Editing a minibinder against a Cryomorphaceae peptidyl-prolyl isomerase

A tyrosine on the target, a peptidyl-prolyl cis-trans isomerase from Cryomorphaceae, lies against the third helix of a 69-residue minibinder.

The target sequence is: MNWMTKSVLILASLALFSSSCESDVKKQPRTYTQEELLDANRKMVNSESDYIDEYISRNDWKMEKTATGLRYEIYHDTAGPSPTAEMIATVTYRAYLLDSTEVANTAMAGPQQFRIGRDAVISGLHEAVTLLSPGDSARFIMPAYLAYGLTGDKNIPSNAAIFYDLSLVNIQ

The starting binder is: MLIEILEELQEEYGGSHSAFMIRAKKAAIEYLDENEEEGESEEEREEELRYLLYLASNQYYRFIARRNQ

Predicted starting complex, target first:
């Protein structure tokens, strides 16, 4: 006991362990400093970034990377204004995991509408439409933190990057 | 300090990953603006933003896991 302060959960990221709360039996689970957790975090981001960049290279695409890490390439470009927050975007798309598994397709369910900055769609889609004008078609790759994160979704595994082939149909 | 901000956002906006991440992105940008380092390049700032967004995304997952216990 004197050797270790065990019970202090310093950062919320410590909840990644099933934590906690144990006693005293064998050695306590290692707690991580904030800096150690940030270093591990940087490593994971860089590893995902490298994986995405290798995927782009294999497809011979020329994508730009935004400040958040979203990758995109507009392959059908139509002049016009881009939407901003509070506007409603209407999009069509096909979405895939990077192993080419299709996970969503608006051709079957119809176009998707959402209010930019408000509605519960992944943050990568909110950003993606601000890069486009109505009539544009583009490819996007969203790191998992811009998509579904560790939570995943029905057809989307934890920590999955998502590829979108997306068209912006309308803004209002 | 950022971790504390993320904890407050979880309590207020923890209903969905997307709702949380929209607010977390704004919070991360504000945090970087308030903690601007002298001589920091734009590229270094963008790398830090990506690290903060990944952290926020993981924080949301942990929050949901605790609620479902």
């Amino acid at each position: 006991m004197n050797w270790m302060t065990k019970s202090v959960l310093i950062l919320a990221s410590l909840a990644l362990f099933s934590s906690s709360c144990e006693s005293d039996v064998k050695k306590q689970p290692r707690t991580y400093t904030q800096e150690e957790l940030l270093d591990a975090n940087r490593k994971m981001v860089n590893s995902e970034s490298d994986y995405i960049d290798e995927y782009i290279s294999r497809n011979d695409w020329k994508m730009e990377k935004t400040a958040t890490g979203l990758r995109y390439e507009i392959y059908h470009d139509t002049a016009g204004p881009s939407p901003t927050a509070e506007m409603i975007a209407t999009v069509t798309y096909r979405a895939y995991l990077l192993d080419s598994t299709e996970v969503a397709n608006t051709a079957m369910a119809g176009p998707q509408q959402f209010r930019i900055g408000r509605d519960a769609v992944i943050s990568g889609l909110h950003e993606a439409v601000t890069l486009l004008s109505p009539g544009d078609s583009a490819r996007f790759i969203m790191p998992a933190y811009l998509a579904y994160g560790l939570t995943g979704d029905k057809n989307i595994p934890s920590n999955a990057a998502i590829f979108y082939d997306l068209s912006l149909v309308n803004i209002q | 300090m950022l971790i504390e901000i993320l904890e407050e956002l979880q309590e207020e906006y923890g209903g969905s990953h997307s709702a949380f991440m929209i607010r977390a992105k704004k919070a991360a940008i504000e945090y970087l603006d308030e903690n601007e380092e002298e001589g920091e390049s734009e590229e270094e700032r963008e790398e830090e933003l990506r690290y903060l967004l990944y952290l926020a995304s993981n924080q949301y997952y942990r929050f949901i896991a605790r609620r479902n216990q």

That tyrosine is Tyr145. The binder's third helix also meets the target helix bearing Asn41 and Arg42, and the loops around Ala67 and Leu150, while its second helix reaches target Val121 and His126. Every structure and change in binding described here is predicted, and none is measured. Each round edits the parent sequence, meaning the best design so far.

What does Glu46Asp, which shortens an acidic side chain in the third helix, do? It ranks better and becomes the parent sequence. Both glutamate and aspartate rest against target Ala67, and the charge is unchanged. The binder shifts on the target, but the contacts alone do not explain the gain.

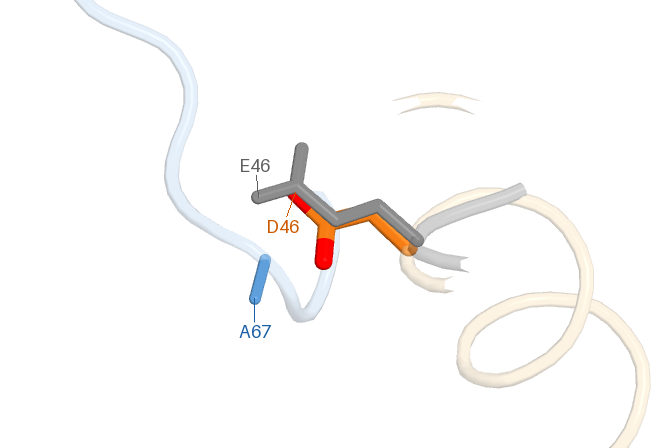
Glu46Asp is shown beside target Ala67, with the old side chain gray, the new one orange and the target blue. These views use one predicted model apiece and draw its polar contacts as dashes; the text follows the consensus of the predictions, so the two can differ.

How does Tyr51Leu fare, further along that helix? It is predicted to bind better and is kept. Tyrosine lay against target Arg42 and Val45 and hydrogen-bonded to Asn46, whereas leucine sits against Asn41 and Arg42. As the binder moves, its Leu55 reaches target Asn41, its Arg50 trades packing on Ala67 for Tyr145, and its Lys25 leaves Thr68. The new seating may outweigh the lost hydrogen bond.

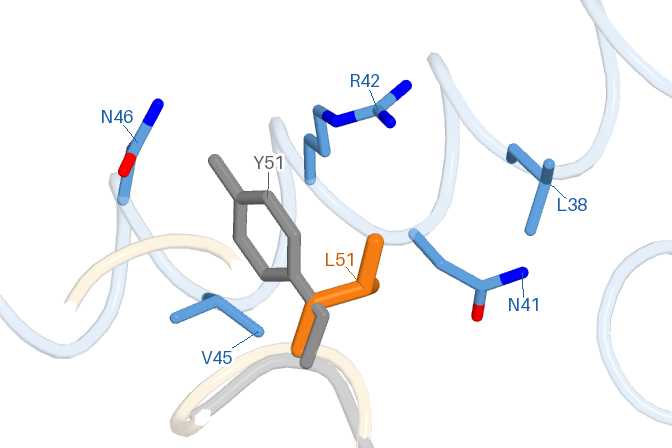
Tyr51Leu is shown with target Asn41, Arg42, Val45 and Asn46.

What if Leu51Phe puts a ring back, without the hydroxyl? This is computed to be unfavorable, so leucine stays. Phenylalanine keeps the contacts with target Asn41 and Arg42 and adds Leu38 in a shifted pose. Touching more of the target is evidently not enough here.

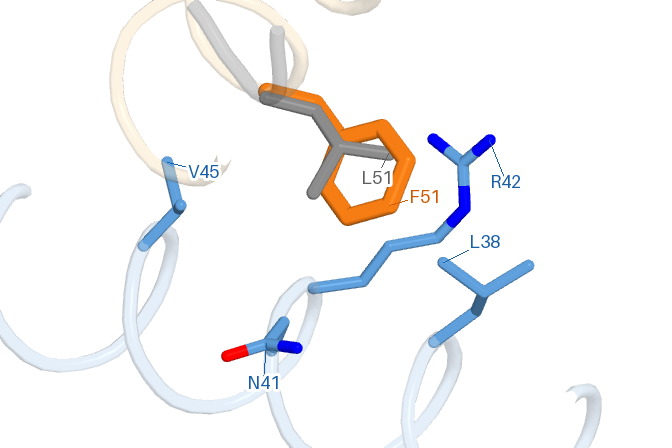
Leu51Phe is shown with target Leu38, Asn41, Arg42 and Val45.

What comes of Ile3Val/Glu7Met/Met21Trp, spread over the first two helices? The set ranks far worse and is dropped. Position 3 loses target Leu16 and only grazes Leu9, while position 7 has no lasting contact either way. The bulky tryptophan presses on target Ser123 and Tyr145, which methionine only brushed. Despite some new contacts elsewhere, binder His17 loses its hold on target Ala147 and Tyr148. Tryptophan may displace the second helix, though its effect is not isolated.

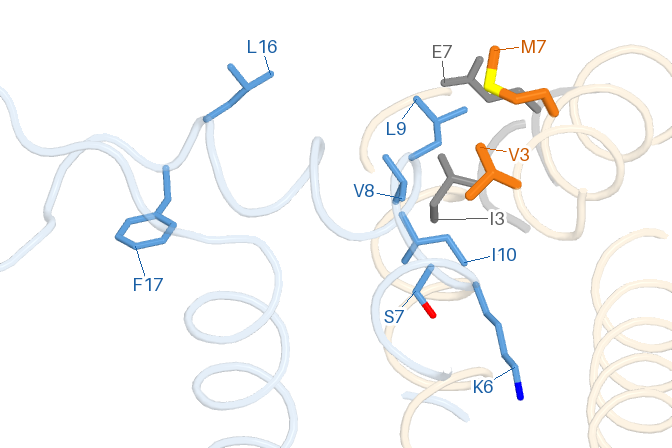
Ile3Val and Glu7Met are shown with target residues including Leu9 and Leu16.

Does Glu7Ile/Ile22Asn/Glu48Tyr, with an edit in each of three helices, help or hurt? It is predicted to destabilize the complex and is set aside. Position 7 still has no stable partner. Asn22 hydrogen-bonds to target His126 but lacks isoleucine's contact with Gly117, and Tyr48 gives up the salt bridge to target Arg42 without replacing it. Either loss could contribute.

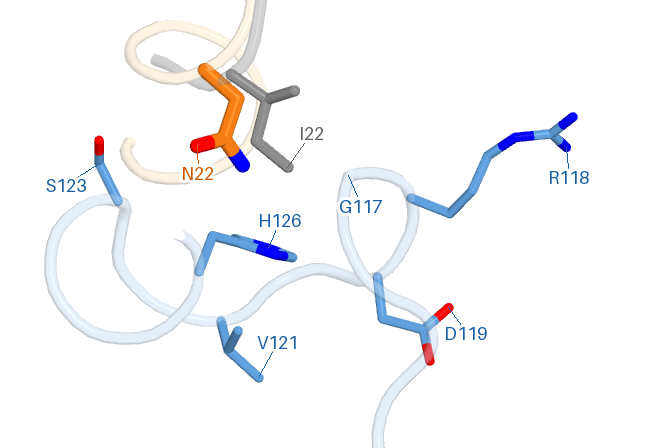
Ile22Asn is shown with target residues including Gly117 and His126.

What happens when Arg62Leu removes a positive charge late in the third helix? The design ranks about the same, and the parent sequence stands. The pose moves, but neither side chain holds a contact with the target, which may explain the indifference.

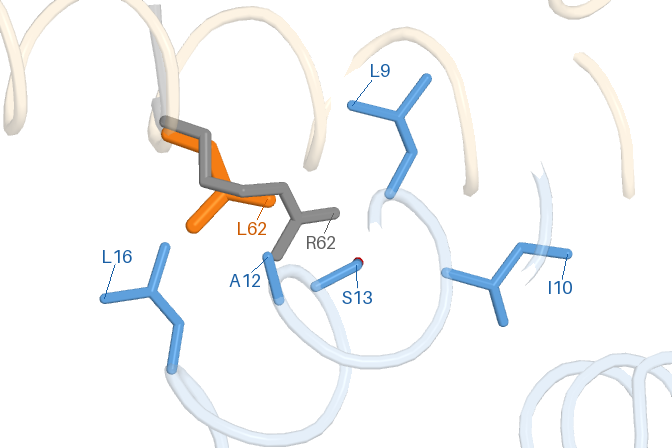
Arg62Leu is shown with target Leu9, Ile10, Ala12, Ser13 and Leu16.

How does the site respond to Leu51Lys? The edit is predicted to be highly damaging and is discarded. Lysine puts its positive charge next to that of target Arg42. Binder Glu48 loses its salt bridge to that arginine, and binder Arg50 and Leu55 come away from target Tyr145 and Asn41, although binder Asn58 gains a hydrogen bond to Asn41. Charge repulsion is a likely cause.

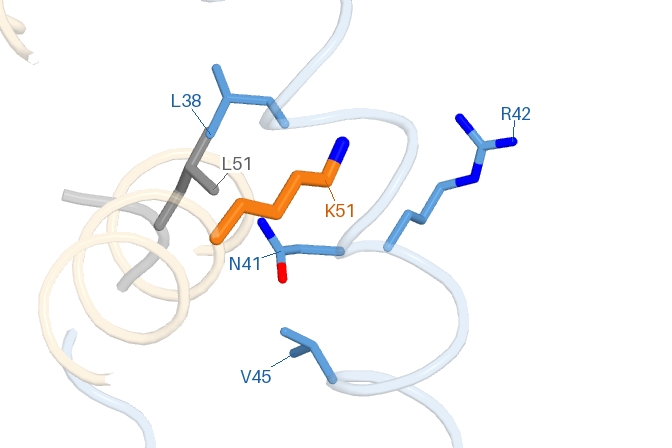
Leu51Lys is shown with target Leu38, Asn41, Arg42 and Val45.

And the same lysine within Asp46Ser/Leu51Lys/Tyr61His? This ranks worse than the parent sequence, which stays in place. Ser46 still touches target Ala67, and His61 keeps target Leu150 while hydrogen-bonding to Thr151. Lys51 again sits by the like charge of target Arg42. The setback is smaller than with lysine alone, so one or both of the other edits may compensate in part.

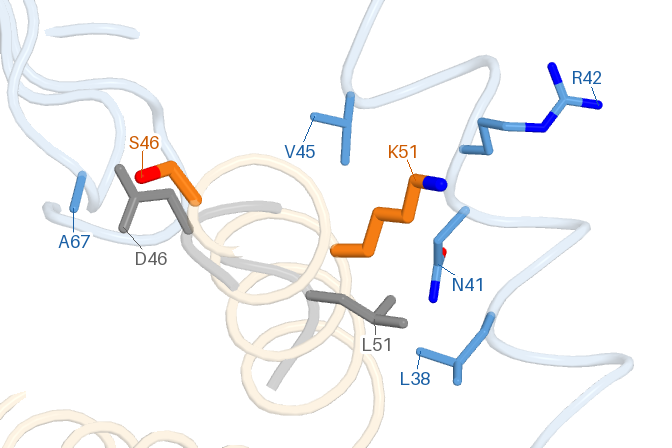
Leu51Lys and Asp46Ser are shown with target residues including Arg42 and Ala67.

What follows from Tyr54Gly/Asn58Leu/Tyr61Ala, along one face of the third helix? The combination is predicted to stabilize the complex and is carried forward. Tyr54 lay against target Asn41, Met44, Val45 and Tyr145, a surface that glycine hardly reaches. Position 58 moves from target Leu150 to Leu37 and Asn41, and Ala61 keeps Leu150 but not Thr151. Binder His17 gains target Tyr145 and Gly149, while binder Glu48 loses its salt bridge. Removing two large rings may let the helix settle differently, enough to offset glycine's usual cost in a helix, but no single edit can be credited.

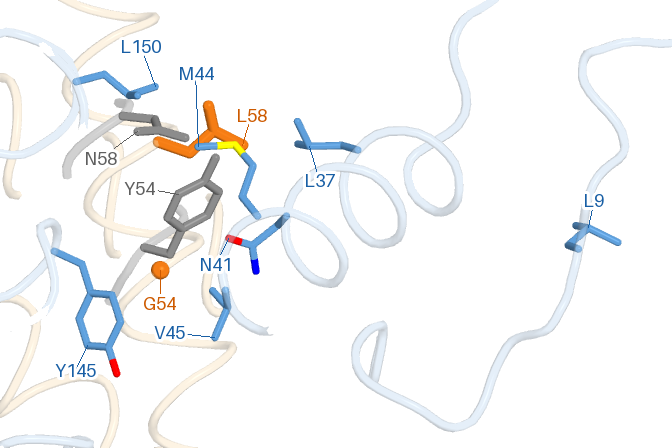
Tyr54Gly and Asn58Leu are shown with target residues including Leu37, Asn41, Tyr145 and Leu150.

Where does Ile3Leu/Gly54Ile/Ala61Leu lead? It is predicted to bind far worse and is not kept. Ile54 lies against target Val45 and Tyr145, Leu61 touches Leu150 as alanine did, and position 3 moves from target Gln34 to Leu9. In the altered pose, binder His17 loses its new contacts and binder Leu51 loses its backbone hydrogen bond to target Asn41. This fits the idea that bulk at 54 or 61 hinders the seating, although the edit at 3 may also matter.

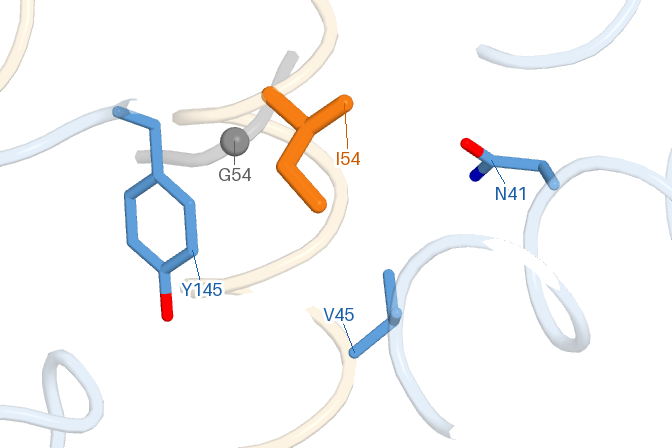
Gly54Ile is shown with target Asn41, Val45 and Tyr145.

What about Glu48Met/Arg50Asp/Leu53Asp, in the early part of the third helix? It is computed to be strongly unfavorable and is dropped. The variant cannot be placed reliably, so only the old contacts offer clues. Glu48 had no lasting partner by now, but Arg50 lay along the target loop from Lys65 to Gly69, hydrogen-bonding to the backbone of Thr66 and Ala67, and Leu53 touched target Thr68 and Tyr145. Short, charged aspartates probably replace neither arginine's hydrogen-bond donors nor leucine's nonpolar surface.

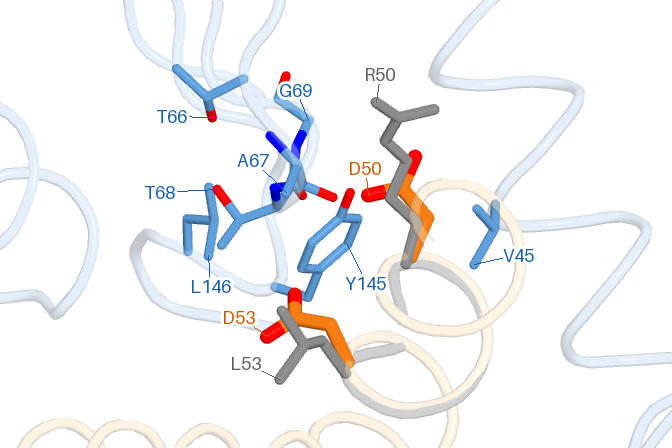
Arg50Asp and Leu53Asp are laid onto the earlier design's pose, with target residues including Thr66, Ala67, Thr68 and Tyr145.

What is the effect of Met1Gly, at the binder's amino terminus? It is predicted to be tolerated, with no clear gain, and is not adopted. Neither residue engages the target steadily, so the interface has little to lose.

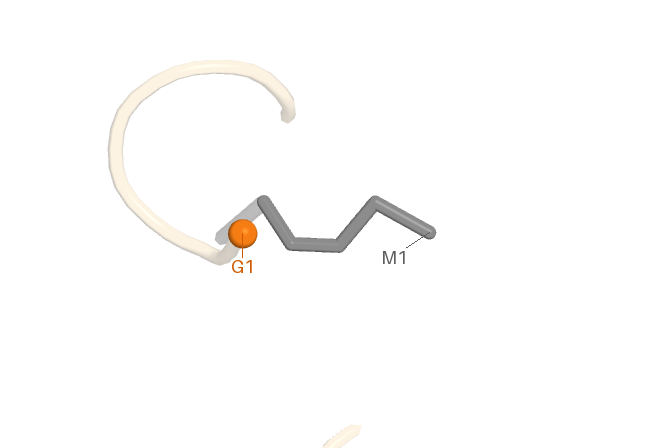
Met1Gly is shown with the old binder laid onto the new pose and no target residue near enough to draw.

How does Glu37Gly fare, in the loop before the third helix? It ranks about level with the parent sequence, which is retained. The edit removes a charge and should loosen the loop, but this position has no persistent target contact before or after.

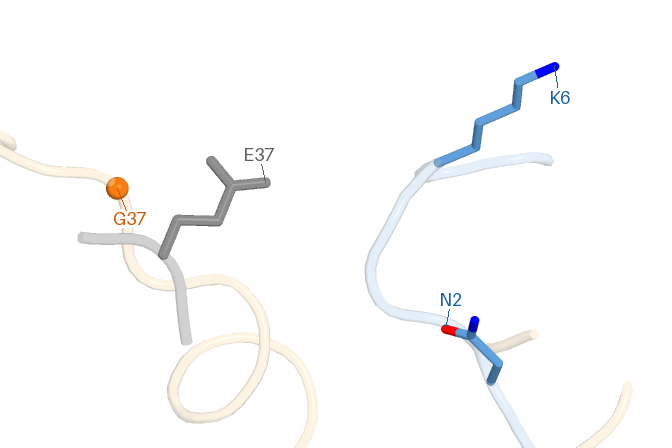
Glu37Gly is shown with target Asn2 and Lys6.

What does Leu51Tyr/Leu55Phe/Ser57Asp do in the middle of the third helix? It is predicted to be advantageous and becomes the parent sequence. Tyr51 regains its hydrogen bond to target Asn46, and Phe55 keeps target Leu38 while letting go of Leu37. Asp57 stays against target Tyr145, adds Gly149 and hydrogen-bonds to the backbone of Leu150, a natural role for a carboxylate. Binder Lys25 also forms a salt bridge with target Glu127. Since leucine beat tyrosine at 51 earlier, either the preference depends on its neighbors or the other edits outweigh a cost.

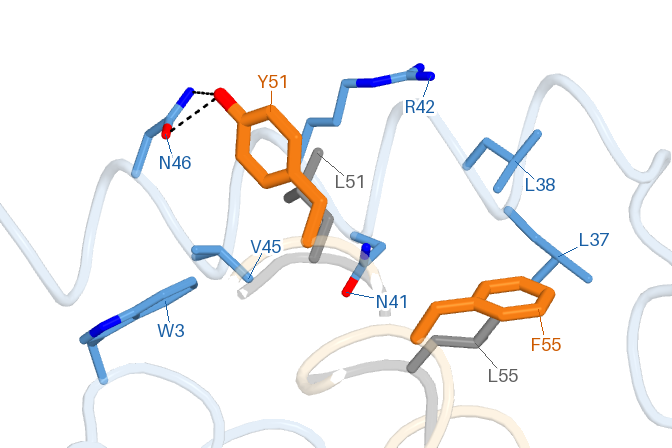
Leu51Tyr and Leu55Phe are shown with target residues including Leu38, Asn41, Arg42 and Asn46.

What does Ala19Gln change, in the second helix? It is computed to be about neutral, so alanine stays. Alanine only skims target Ala120, whereas glutamine rests on it and hydrogen-bonds to the backbone of Arg118. However, binder Ser18 loses its bond to the backbone of Ala120, so the gain and loss may cancel.

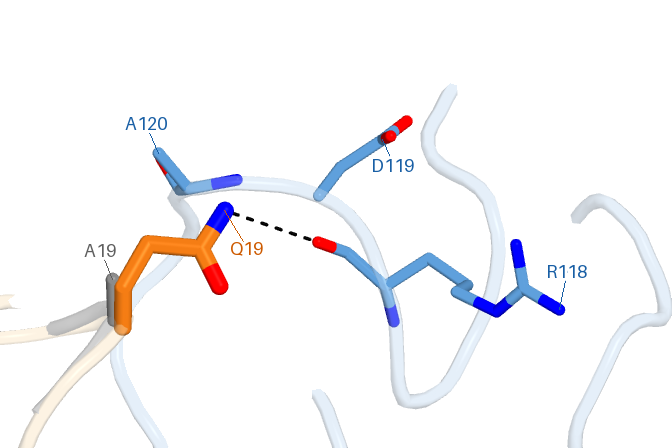
Ala19Gln is shown with target Arg118, Asp119 and Ala120.

The best design overall carries Glu46Asp/Tyr54Gly/Leu55Phe/Ser57Asp/Asn58Leu/Tyr61Ala, with position 51 back at its original tyrosine. It ranks far better than the start, and its interface is predicted with confidence.

Its sequence is: MLIEILEELQEEYGGSHSAFMIRAKKAAIEYLDENEEEGESEEERDEELRYLLGFADLQYARFIARRNQ

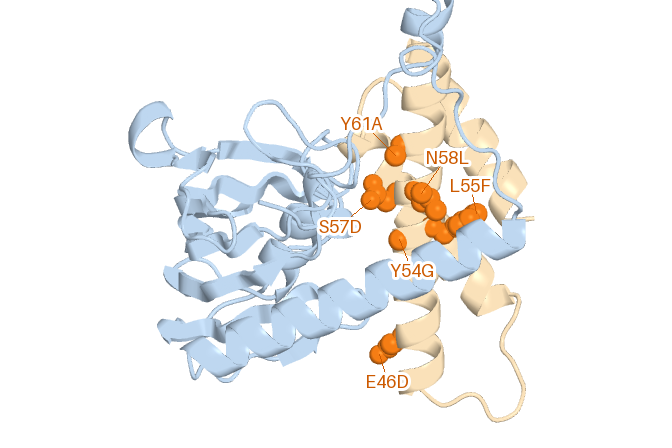
The whole final complex is shown with the target pale blue, the binder pale orange and the side chains that differ from the start as orange spheres.

The predictions favor a binder whose third helix carries most of the interface. Against the target's Ala67 loop and Tyr145, they favor aspartate over glutamate at 46, with arginine retained at 50 and nonpolar leucine at 53. Facing the target's Asn41 helix, position 51 takes leucine or tyrosine depending on context, with a hydrophobic residue at 55. Small residues at 54 and 61, leucine at 58 and an aspartate at 57 that bonds to the target's Leu150 backbone complete this face, though each is supported only as part of a group. On the second helix, the best design keeps His17 against target Tyr148, Ser18 by Ala120 and Val121, Ile22 by Gly117 and His126, and Lys25 paired with Glu127.

The predictions disfavor lysine at 51, beside target Arg42, and less strongly phenylalanine there. They also disfavor the combinations that put aspartates at 50 and 53, restore bulk at 54 and 61, or include tryptophan at 21 or asparagine at 22. Single edits at positions without a lasting target contact change little, and an added contact appears to help only when the rest of the binder stays well seated.